Q: How does an antibody grip a surface where acidic and basic side chains crowd around a few greasy ones? That is the problem posed by this site on a Knr4/Smi1-like domain-containing protein from Pseudomonadota.

The target is: MKEWRYIKPLVTESLISDVEKKLDYKFTDSFVSFVKKYNGSRPPVSVFTTSSLQEKTIKSFLSFNPGDVENIVRLNKGVAEISELLVAFAIDNFGNYLCFDRKNHMVFFLDFEIGKTELIDKTFSDFLLKIDS

The starting antibody Fv is: VH: EVQLQQSGVELVRAGSSVKMSCKASGYDITDFNMNWVKQRPGQGLEWIGYNFAEAGRITYNEKFKGKTTLTVDKSSNTAYMQLRSLTSEDSAVYFCARRVDFGSDEKVAYWGQGTTLTVSS VL: DIQMTQIPSSLSASLGDRVSISCRASQDIFDSLNWYQQKPDGTIKLLIYFADELGSGVPSRFSGSGSGTDYSLTISNLEQEDIATYFCQQALYLPHTFGGGTKLEIK

Structure prediction before any mutation:
């Protein structure tokens, strides 16, 4: 059985609200519950297929801990300048992102190099089912 | 006080090039995308592209690739757009624009006053 | 490219009227729609972002609504200063695209 790997436990749970203030974005309850258990981790199923029939990978979820290399606040500075509507929550091996949209919390793929976006799933929970075995 | 001040009216010959400017004040121009928009009477508004100098990222609408070059001079806090091989189709008002800063209490998008370009034969 | 169809292209109304402007996208843009006002002197101002969020300093007589592919801007209690051309814009997909505009006049 595949498992969630490289979990980076939250230093403190108050970091979630600190990140929400810095990003000016309120995460859904389902994503907050996920972060409390699996912050910064690699999913059991790290491959998913886009609507364009391309396979994509996930390297890791972005970490809410300020000391971690792939920190969500730091990496979102660059994402905000590509798309004002998206907030990144995970990264692939090529520096592309999985993002929530700020209005409806749907899951989008962002090609960071060219700035192209693609809808992946309408909710994080639906996306999570794809990557949790 | 965020302001975008654009260069003045341009009257140029067909076949030549023009470079227009957009000077930002009240913020560091490298912190946000600088967007450029074309407005012709009867054509509405067309997005040309943006330059994000912090990341060295320039993105063009495919329609304007080859026609335009976007640059930023960090020392003068000024964005530039160069148009080449001018034709009468390039006669328009050109705007620079900065997006809403979602980290700010002020939800305002900033636009320059526009630069009118007239291309004569 | 995502095409934005804006109706009507021009509109004539009286002071105090309630008017609505329609904007239709060629595909779902997931509420990623801005409304802009261009005054007769050419100045452009953001009115609405995310389909229904009011920009700072914008009077509350402006409101946005819609979802999916169909959006609208409503102006209540029309005032003289509302003489302008109004544009919708989708900003989720590249290239960003604008509606054709609606010129509002007061009779």
């Amino acid at each position: 059985m595949k498992e969630w790997r490289y979990i980076k436990p939250l230093v403190t749970e108050s970091l979630i609200s600190d990140v929400e203030k810095k990003l000016d974005y309120k995460f859904t309850d389902s994503f907050v519950s996920f972060v409390k258990k699996y912050n910064g981790s690699r999913p059991p199923v790290s491959v998913f297929t886009t609507s364009s029939l391309q396979e994509k990978t996930i390297k890791s979820f972005l970490s809410f801990n300020p000391g971690d290399v792939e920190n969500i606040v730091r990496l979102n500075k660059g994402v905000a300048e590509i798309s004002e509507l998206l907030v990144a929550f995970a990264i692939d091996n090529f520096g592309n992102y999985l993002c929530f949209d700020r209005k409806n919390h749907m899951v989008f793929f962002l090609d960071f190099e060219i700035g192209k976006t693609e809808l992946i799933d309408k909710t994080f929970s639906d996306f999570l089912l794809k990557i949790d075995s | 006080e965020v302001q975008l001040q654009q260069s003045g009216v341009e009257l140029v010959r067909a076949g030549s090039s023009v470079k227009m400017s957009c000077k930002a004040s009240g913020y560091d121009i490298t912190d946000f995308n600088m967007n450029w928009v074309k407005q012709r009477p009867g054509q509405g508004l067309e997005w040309i592209g943006y330059n994000f100098a912090e990341a060295g990222r320039i993105t063009y609408n495919e329609k304007f690739k080859g026609k335009t070059t976007l640059t930023v001079d960090k020392s003068s806090n000024t964005a530039y757009m160069q148009l080449r091989s001018l034709t009468s189709e390039d006669s328009a008002v050109y705007f620079c624009a900065r997006r809403v800063d979602f980290g700010s209490d002020e939800k305002v998008a900033y636009w320059g006053q526009g630069t009118t370009l007239t291309v004569s034969s | 490219d995502i095409q934005m169809t804006q109706i009507p292209s021009s509109l004539s109304a009286s002071l105090g009227d309630r008017v609505s402007i329609s904007c239709r996208a060629s595909q779902d843009i997931f509420d990623s729609l801005n409304w802009y006002q261009q005054k007769p002197d050419g100045t452009i101002k953001l009115l609405i972002y995310f389909a229904d969020e009011l920009g700072s300093g914008v009077p509350s007589r402006f409101s946005g609504s819609g979802s999916g592919t169909d959006y609208s801007l409503t102006i209540s209690n029309l005032e003289q200063e509302d003489i302008a051309t109004y544009f919708c814009q989708q900003a989720l997909y590249l290239p960003h695209t604008f509606g054709g505009g609606t010129k509002l006049e007061i009779k």

A: It has to match shape and charge together. Every structure and outcome here comes from computation, with no assay behind it. Numbering is sequential along each chain, and antibody residues are marked heavy or light.

Q: Heavy Phe52, in CDR-H2, rests against target Glu81. Does tyrosine in its place damage binding?

A: It doesn't; predicted binding is stable. Tyrosine touches target Lys77 and Gly78 as well as Glu81, but the hydroxyl seems to add little to the ring. The start remains the running best.

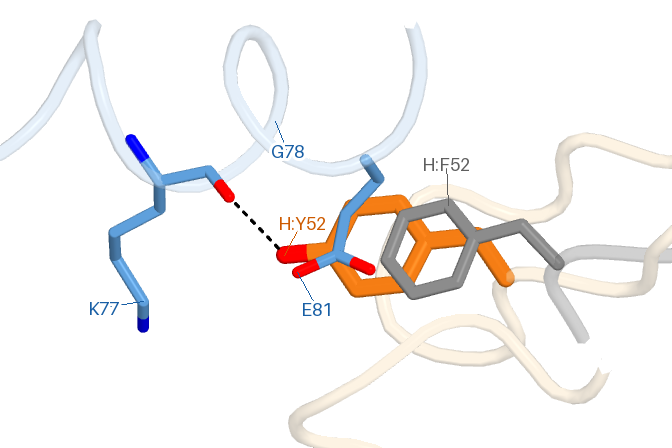
Tyrosine (orange) in place of heavy Phe52 (gray), with target Lys77, Gly78 and Glu81 (blue). The close-ups each come from a single predicted structure, whose polar contacts are dashed; only those that persist from model to model count as bonds in the text.

Q: Light Phe50, in CDR-L2, lies against target Leu85 and Arg102. Is the mutant with glutamate there a weaker or stronger partner?

A: Far weaker, the prediction says, so phenylalanine stays. No reliable bound arrangement emerges. Glutamate could in principle pair with arginine, but it probably cannot replace the ring's cover over leucine.

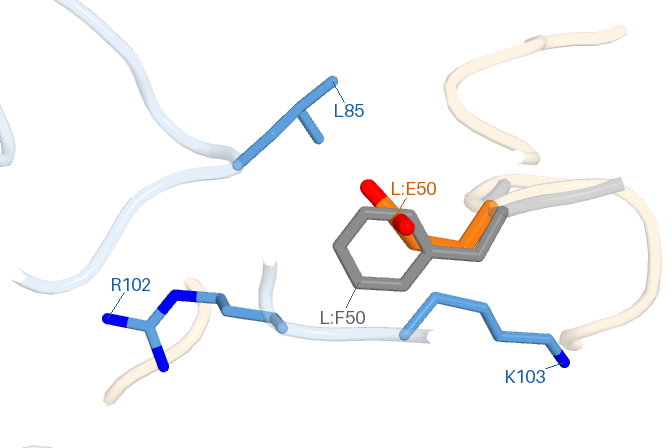
Glutamate in place of light Phe50, overlaid on the earlier pose, with target Leu85, Arg102 and Lys103.

Q: Heavy Arg57, in CDR-H2, touches target Ile82 and Glu113 and hydrogen-bonds to the backbone of Phe112 and Glu113. If it becomes tyrosine, which way would binding move?

A: Steeply downward, by prediction, and arginine stays. The complex is too uncertain to assign contacts. A rigid ring presumably serves this loop's backbone less well than a flexible, positive hydrogen-bond donor.

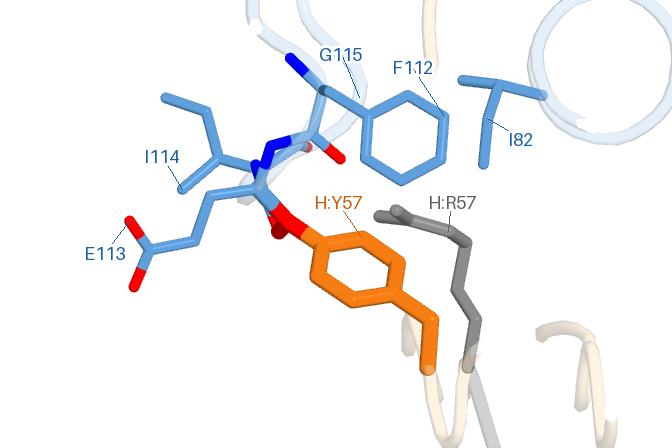
Tyrosine in place of heavy Arg57, with target Ile82, Phe112 and Glu113.

Q: Light Asp31, in CDR-L1, touches target Lys103 and hydrogen-bonds to Asn104. In which direction does isoleucine there push binding?

A: Downward, as computed, so it is dropped. Isoleucine meets target Leu85 and Lys103, and light Leu94 gains target Ile82, but the hydrogen bond disappears. A wholly nonpolar side chain may suit this polar edge poorly.

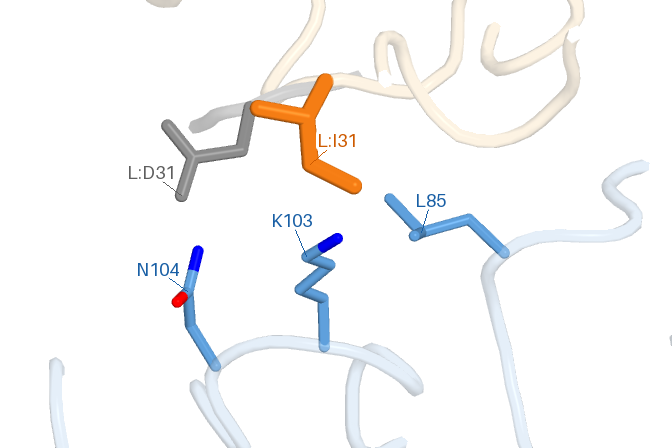
Isoleucine in place of light Asp31, with target Leu85, Lys103 and Asn104.

Q: Take glutamine in place of that same light Asp31, with methionine in place of heavy Val100, which grazes target Glu84 from CDR-H3. Does the pair damage binding?

A: It doesn't; predicted binding improves, and both join the running best. Glutamine touches target Lys103 without bonding to Asn104, so that bond appears dispensable. Methionine still only grazes target Glu84. Light Phe50 gains contact with target Lys103, while heavy Arg57 stops resting on target Glu113. Staying polar at light position 31 may help, but neither replacement can be credited alone.

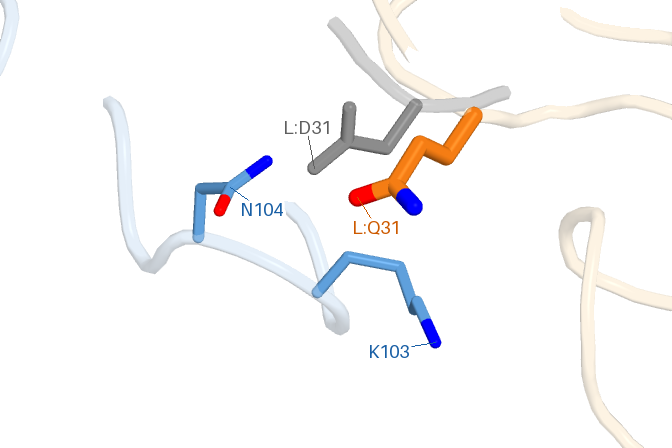
Glutamine in place of light Asp31, with target Lys103 and Asn104.

Q: Heavy Phe102, in CDR-H3, leans on target Glu84 and Arg102. Does lysine there make a weaker or stronger partner?

A: Weaker, it appears from the prediction, and it is not kept. Lysine touches only target Arg102, although heavy Arg99 gains a hydrogen bond to the backbone of target Ala80. Like charges meeting, and the lost Glu84 contact, are plausible costs.

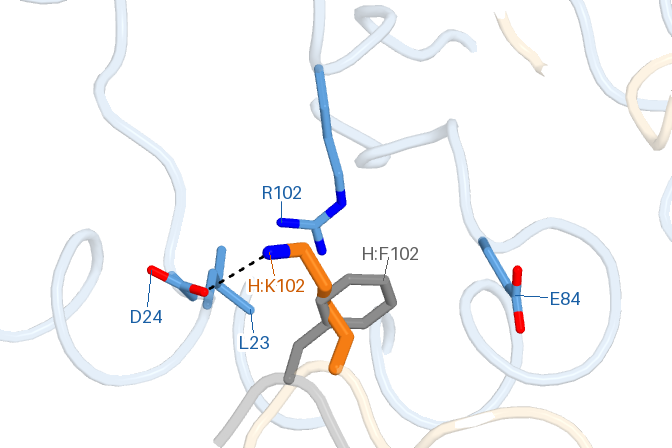
Lysine in place of heavy Phe102, with target Glu84 and Arg102.

Q: Suppose heavy Phe102 becomes proline instead, and lysine replaces heavy Arg57, which now rests on target Phe112. Where would binding move?

A: Probably nowhere; the prediction stays flat and the running best stands. Lysine hydrogen-bonds to the backbone of target Phe112 and Glu113, and proline fits against target Ala80, Glu84 and Arg102. Among nearby shifts, heavy Met100 settles on target Glu84 and light Leu92 leaves target Leu85. Each replacement seems to cover its predecessor's job.

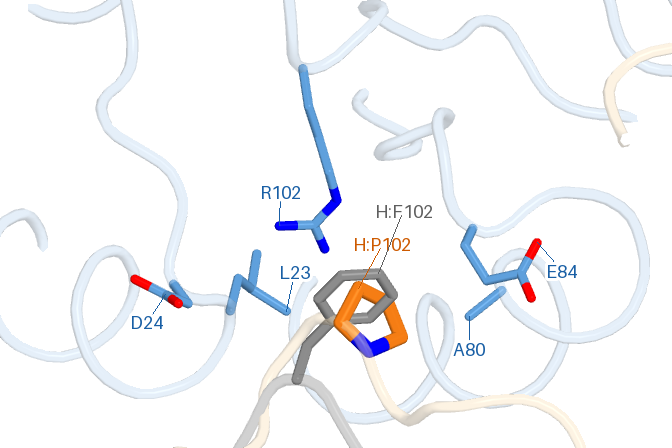
Proline in place of heavy Phe102, with target Ala80, Glu84 and Arg102.

Q: Heavy Asn33, in CDR-H1, presses on target Glu81 and hydrogen-bonds to it through both backbone and side chain. Which way does glycine there push binding?

A: Sharply upward in the prediction, and this mutant becomes the running best. Glycine keeps only the backbone bond, but heavy Tyr50 now reaches target Glu81, heavy Phe52 meets target Lys77, and heavy Glu54 forms a salt bridge with that lysine. Removing the side chain probably lets CDR-H2 settle against the target helix.

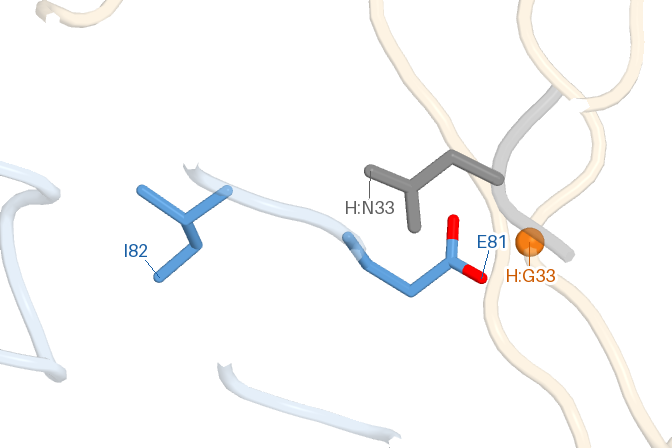
Glycine in place of heavy Asn33, with target Glu81 and Ile82.

Q: Heavy Phe102 now touches target Asp24, Glu84 and Arg102. Does glutamine in its place harm binding?

A: It doesn't; modelled binding holds, and the running best is unchanged. Glutamine hydrogen-bonds to target Arg102 and the backbone of Glu84, while heavy Met100 loses a backbone bond to that glutamate. Polar contacts apparently compensate for the ring.

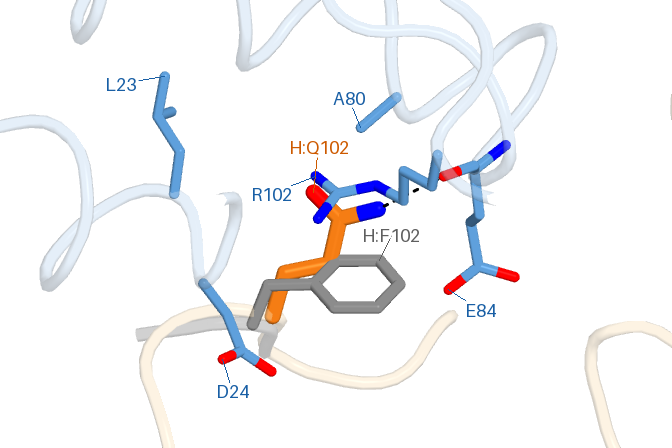
Glutamine in place of heavy Phe102, with target Asp24, Glu84 and Arg102.

Q: Heavy Gly33 holds target Glu81 through its backbone alone. Is the histidine mutant a weaker or stronger partner?

A: Much weaker, as predicted binding goes, so glycine stays. Histidine touches target Ala80 and Glu81 and bonds to the latter's backbone, but heavy Arg99 loses its salt bridge to that glutamate and heavy Phe52 leaves target Gly78. The bulky ring likely makes its contacts at its neighbours' expense.

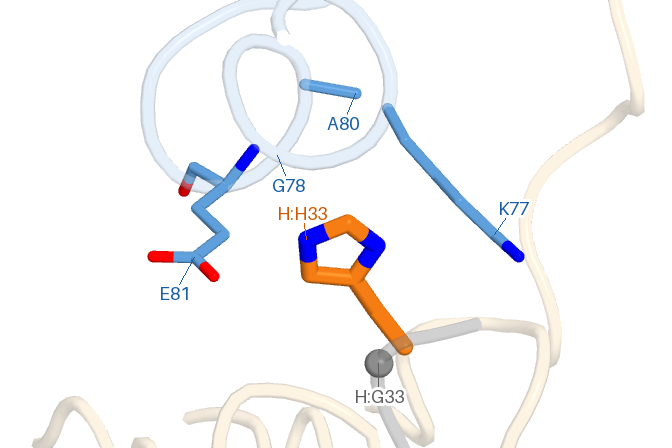
Histidine in place of heavy Gly33, with target Gly78, Ala80 and Glu81.

Q: Imagine histidine in place of heavy Phe32, which now just brushes target Glu81, plus glycine in place of light Asp52, which forms a salt bridge with target Lys103. Where would binding go?

A: A long way down, by computation, and neither is kept. Histidine still only brushes target Glu81, and glycine has no lasting contact. Heavy Arg99 leaves target Ala80 and switches its salt bridge from Glu81 to Glu84. The lost pairing with target Lys103 is a plausible cause, but a disturbed CDR-H1 could also contribute.

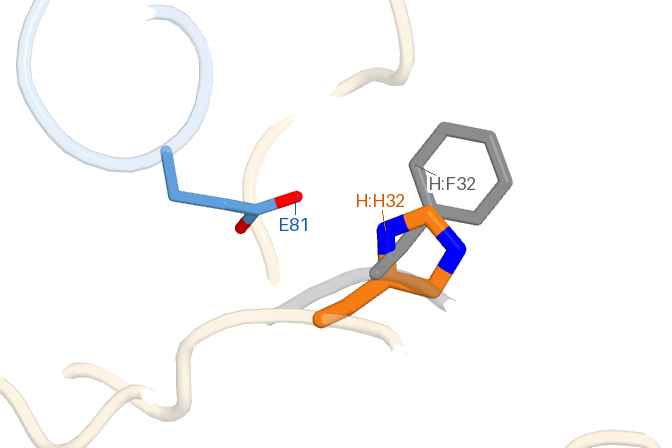
Histidine in place of heavy Phe32, with target Glu81.

Q: Heavy Asp31 skims target Lys77. Light Leu94, in CDR-L3, touches target Ile82 and Gly115, sharing a backbone hydrogen bond with the latter. In which direction do tyrosine in place of the aspartate and phenylalanine in place of the leucine push binding?

A: Nowhere; expected binding stays put, as does the running best. Tyrosine remains peripheral. Phenylalanine keeps leucine's contacts and adds a backbone bond to target Lys116, while light Leu92 loses target Leu85. The larger rings seem to find little more to grip.

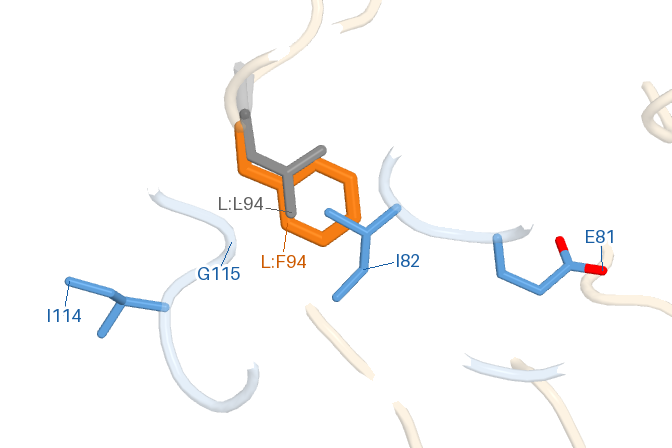
Phenylalanine in place of light Leu94, with target Ile82 and Gly115.

Q: Light Tyr93, also in CDR-L3, sits against target Thr117. Is glutamine in its place damaging?

A: It isn't; predicted binding improves, giving a new running best. Glutamine touches target Lys116 and hydrogen-bonds to both backbone and side chain of Thr117. Light Asp1 pairs with target Lys116, and light Asn34 and Ala91 bond to target Glu84, though the heavy chain gives up some contact with target Glu84 and Asp24. An amide probably matches this strand's polar groups better than a ring does.

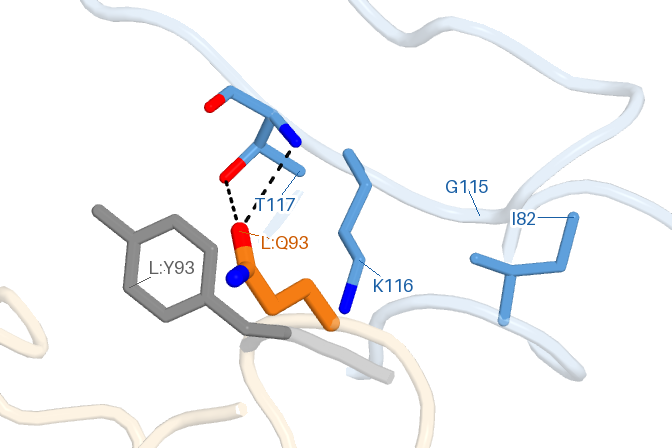
Glutamine in place of light Tyr93, with target Lys116 and Thr117.

Q: Consider alanine in place of heavy Gly33, backbone-bonded to target Glu81, with leucine in place of heavy Phe102, which lies on target Glu84 and Arg102. Is that partner weaker or stronger?

A: Apparently neither, in the prediction, so the running best stands. Alanine keeps the bond and also touches target Glu81, while leucine retains only target Glu84. A methyl group seems to fit, although the two effects could offset each other.

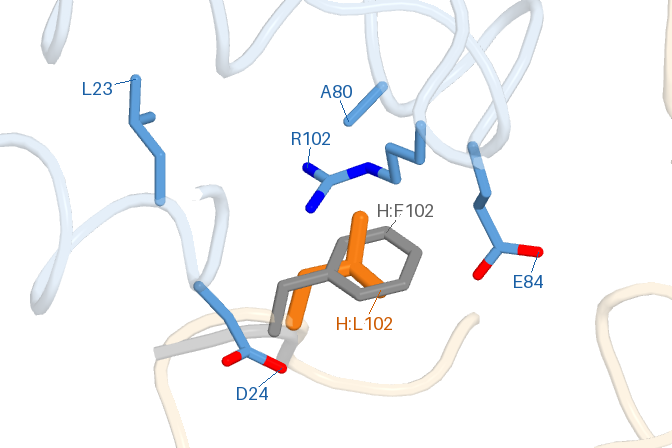
Leucine in place of heavy Phe102, with target Glu84 and Arg102.

Q: If the running best acquires only proline in place of heavy Phe102, giving up that ring against target Glu84 and Arg102, which way would binding move?

A: Probably nowhere; computed binding is level, and phenylalanine stays. Proline touches both residues and target Ala80. Heavy Arg99 trades its salt bridge with target Glu81 for hydrogen bonds to the backbone of Ala80 and Glu81. An aromatic ring appears unnecessary here.

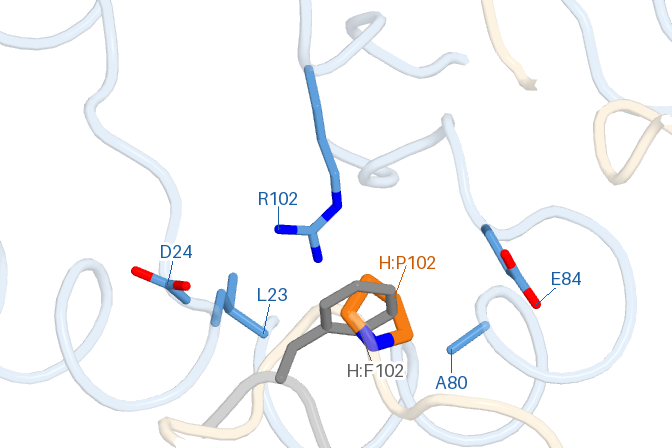
Proline in place of heavy Phe102, with target Ala80, Glu84 and Arg102.

Q: Which design ranks best overall?

A: The one with heavy Gly33 and Met100 and light Gln31 and Gln93. It is predicted to bind far better than the start, with a confidently modelled interface.

Its sequence is: VH: EVQLQQSGVELVRAGSSVKMSCKASGYDITDFGMNWVKQRPGQGLEWIGYNFAEAGRITYNEKFKGKTTLTVDKSSNTAYMQLRSLTSEDSAVYFCARRMDFGSDEKVAYWGQGTTLTVSS VL: DIQMTQIPSSLSASLGDRVSISCRASQDIFQSLNWYQQKPDGTIKLLIYFADELGSGVPSRFSGSGSGTDYSLTISNLEQEDIATYFCQQALQLPHTFGGGTKLEIK

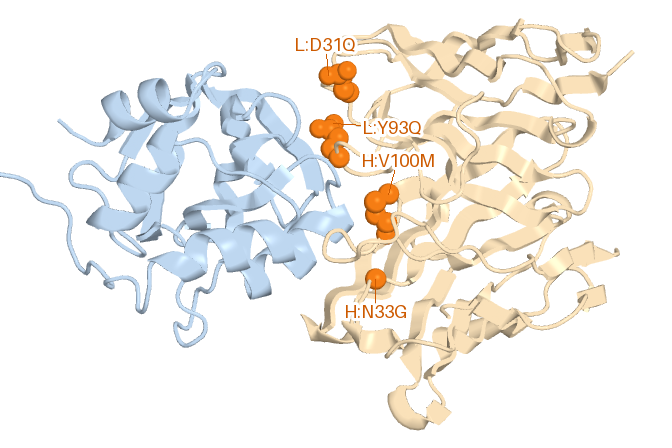
The final complex, with the target pale blue, the binder pale orange and side chains that differ from the start as orange spheres.

Q: What does this target want from a binder?

A: Against the target helix, the predictions favor a tiny residue at heavy position 33, apparently leaving room for heavy Tyr50, Phe52 and Arg99 around target Glu81, and for heavy Glu54 beside target Lys77. They favor a long, positive donor at heavy position 57 for the backbone near target Phe112, and glutamine at light position 93 for target Thr117.

The favored design also keeps a ring at light position 50 beside target Arg102, acidic light Asp52 and Glu53 at target Lys103, and light Phe30 over target Met106, Phe108 and Leu119, though of these only position 50 is varied alone. Heavy position 102 accepts assorted uncharged residues that stay in touch with target Glu84.

The predictions disfavor bulk at heavy position 33, tyrosine at heavy 57, lysine at heavy 102, glutamate at light 50, isoleucine at light 31, and histidine at heavy 32 combined with glycine at light 52.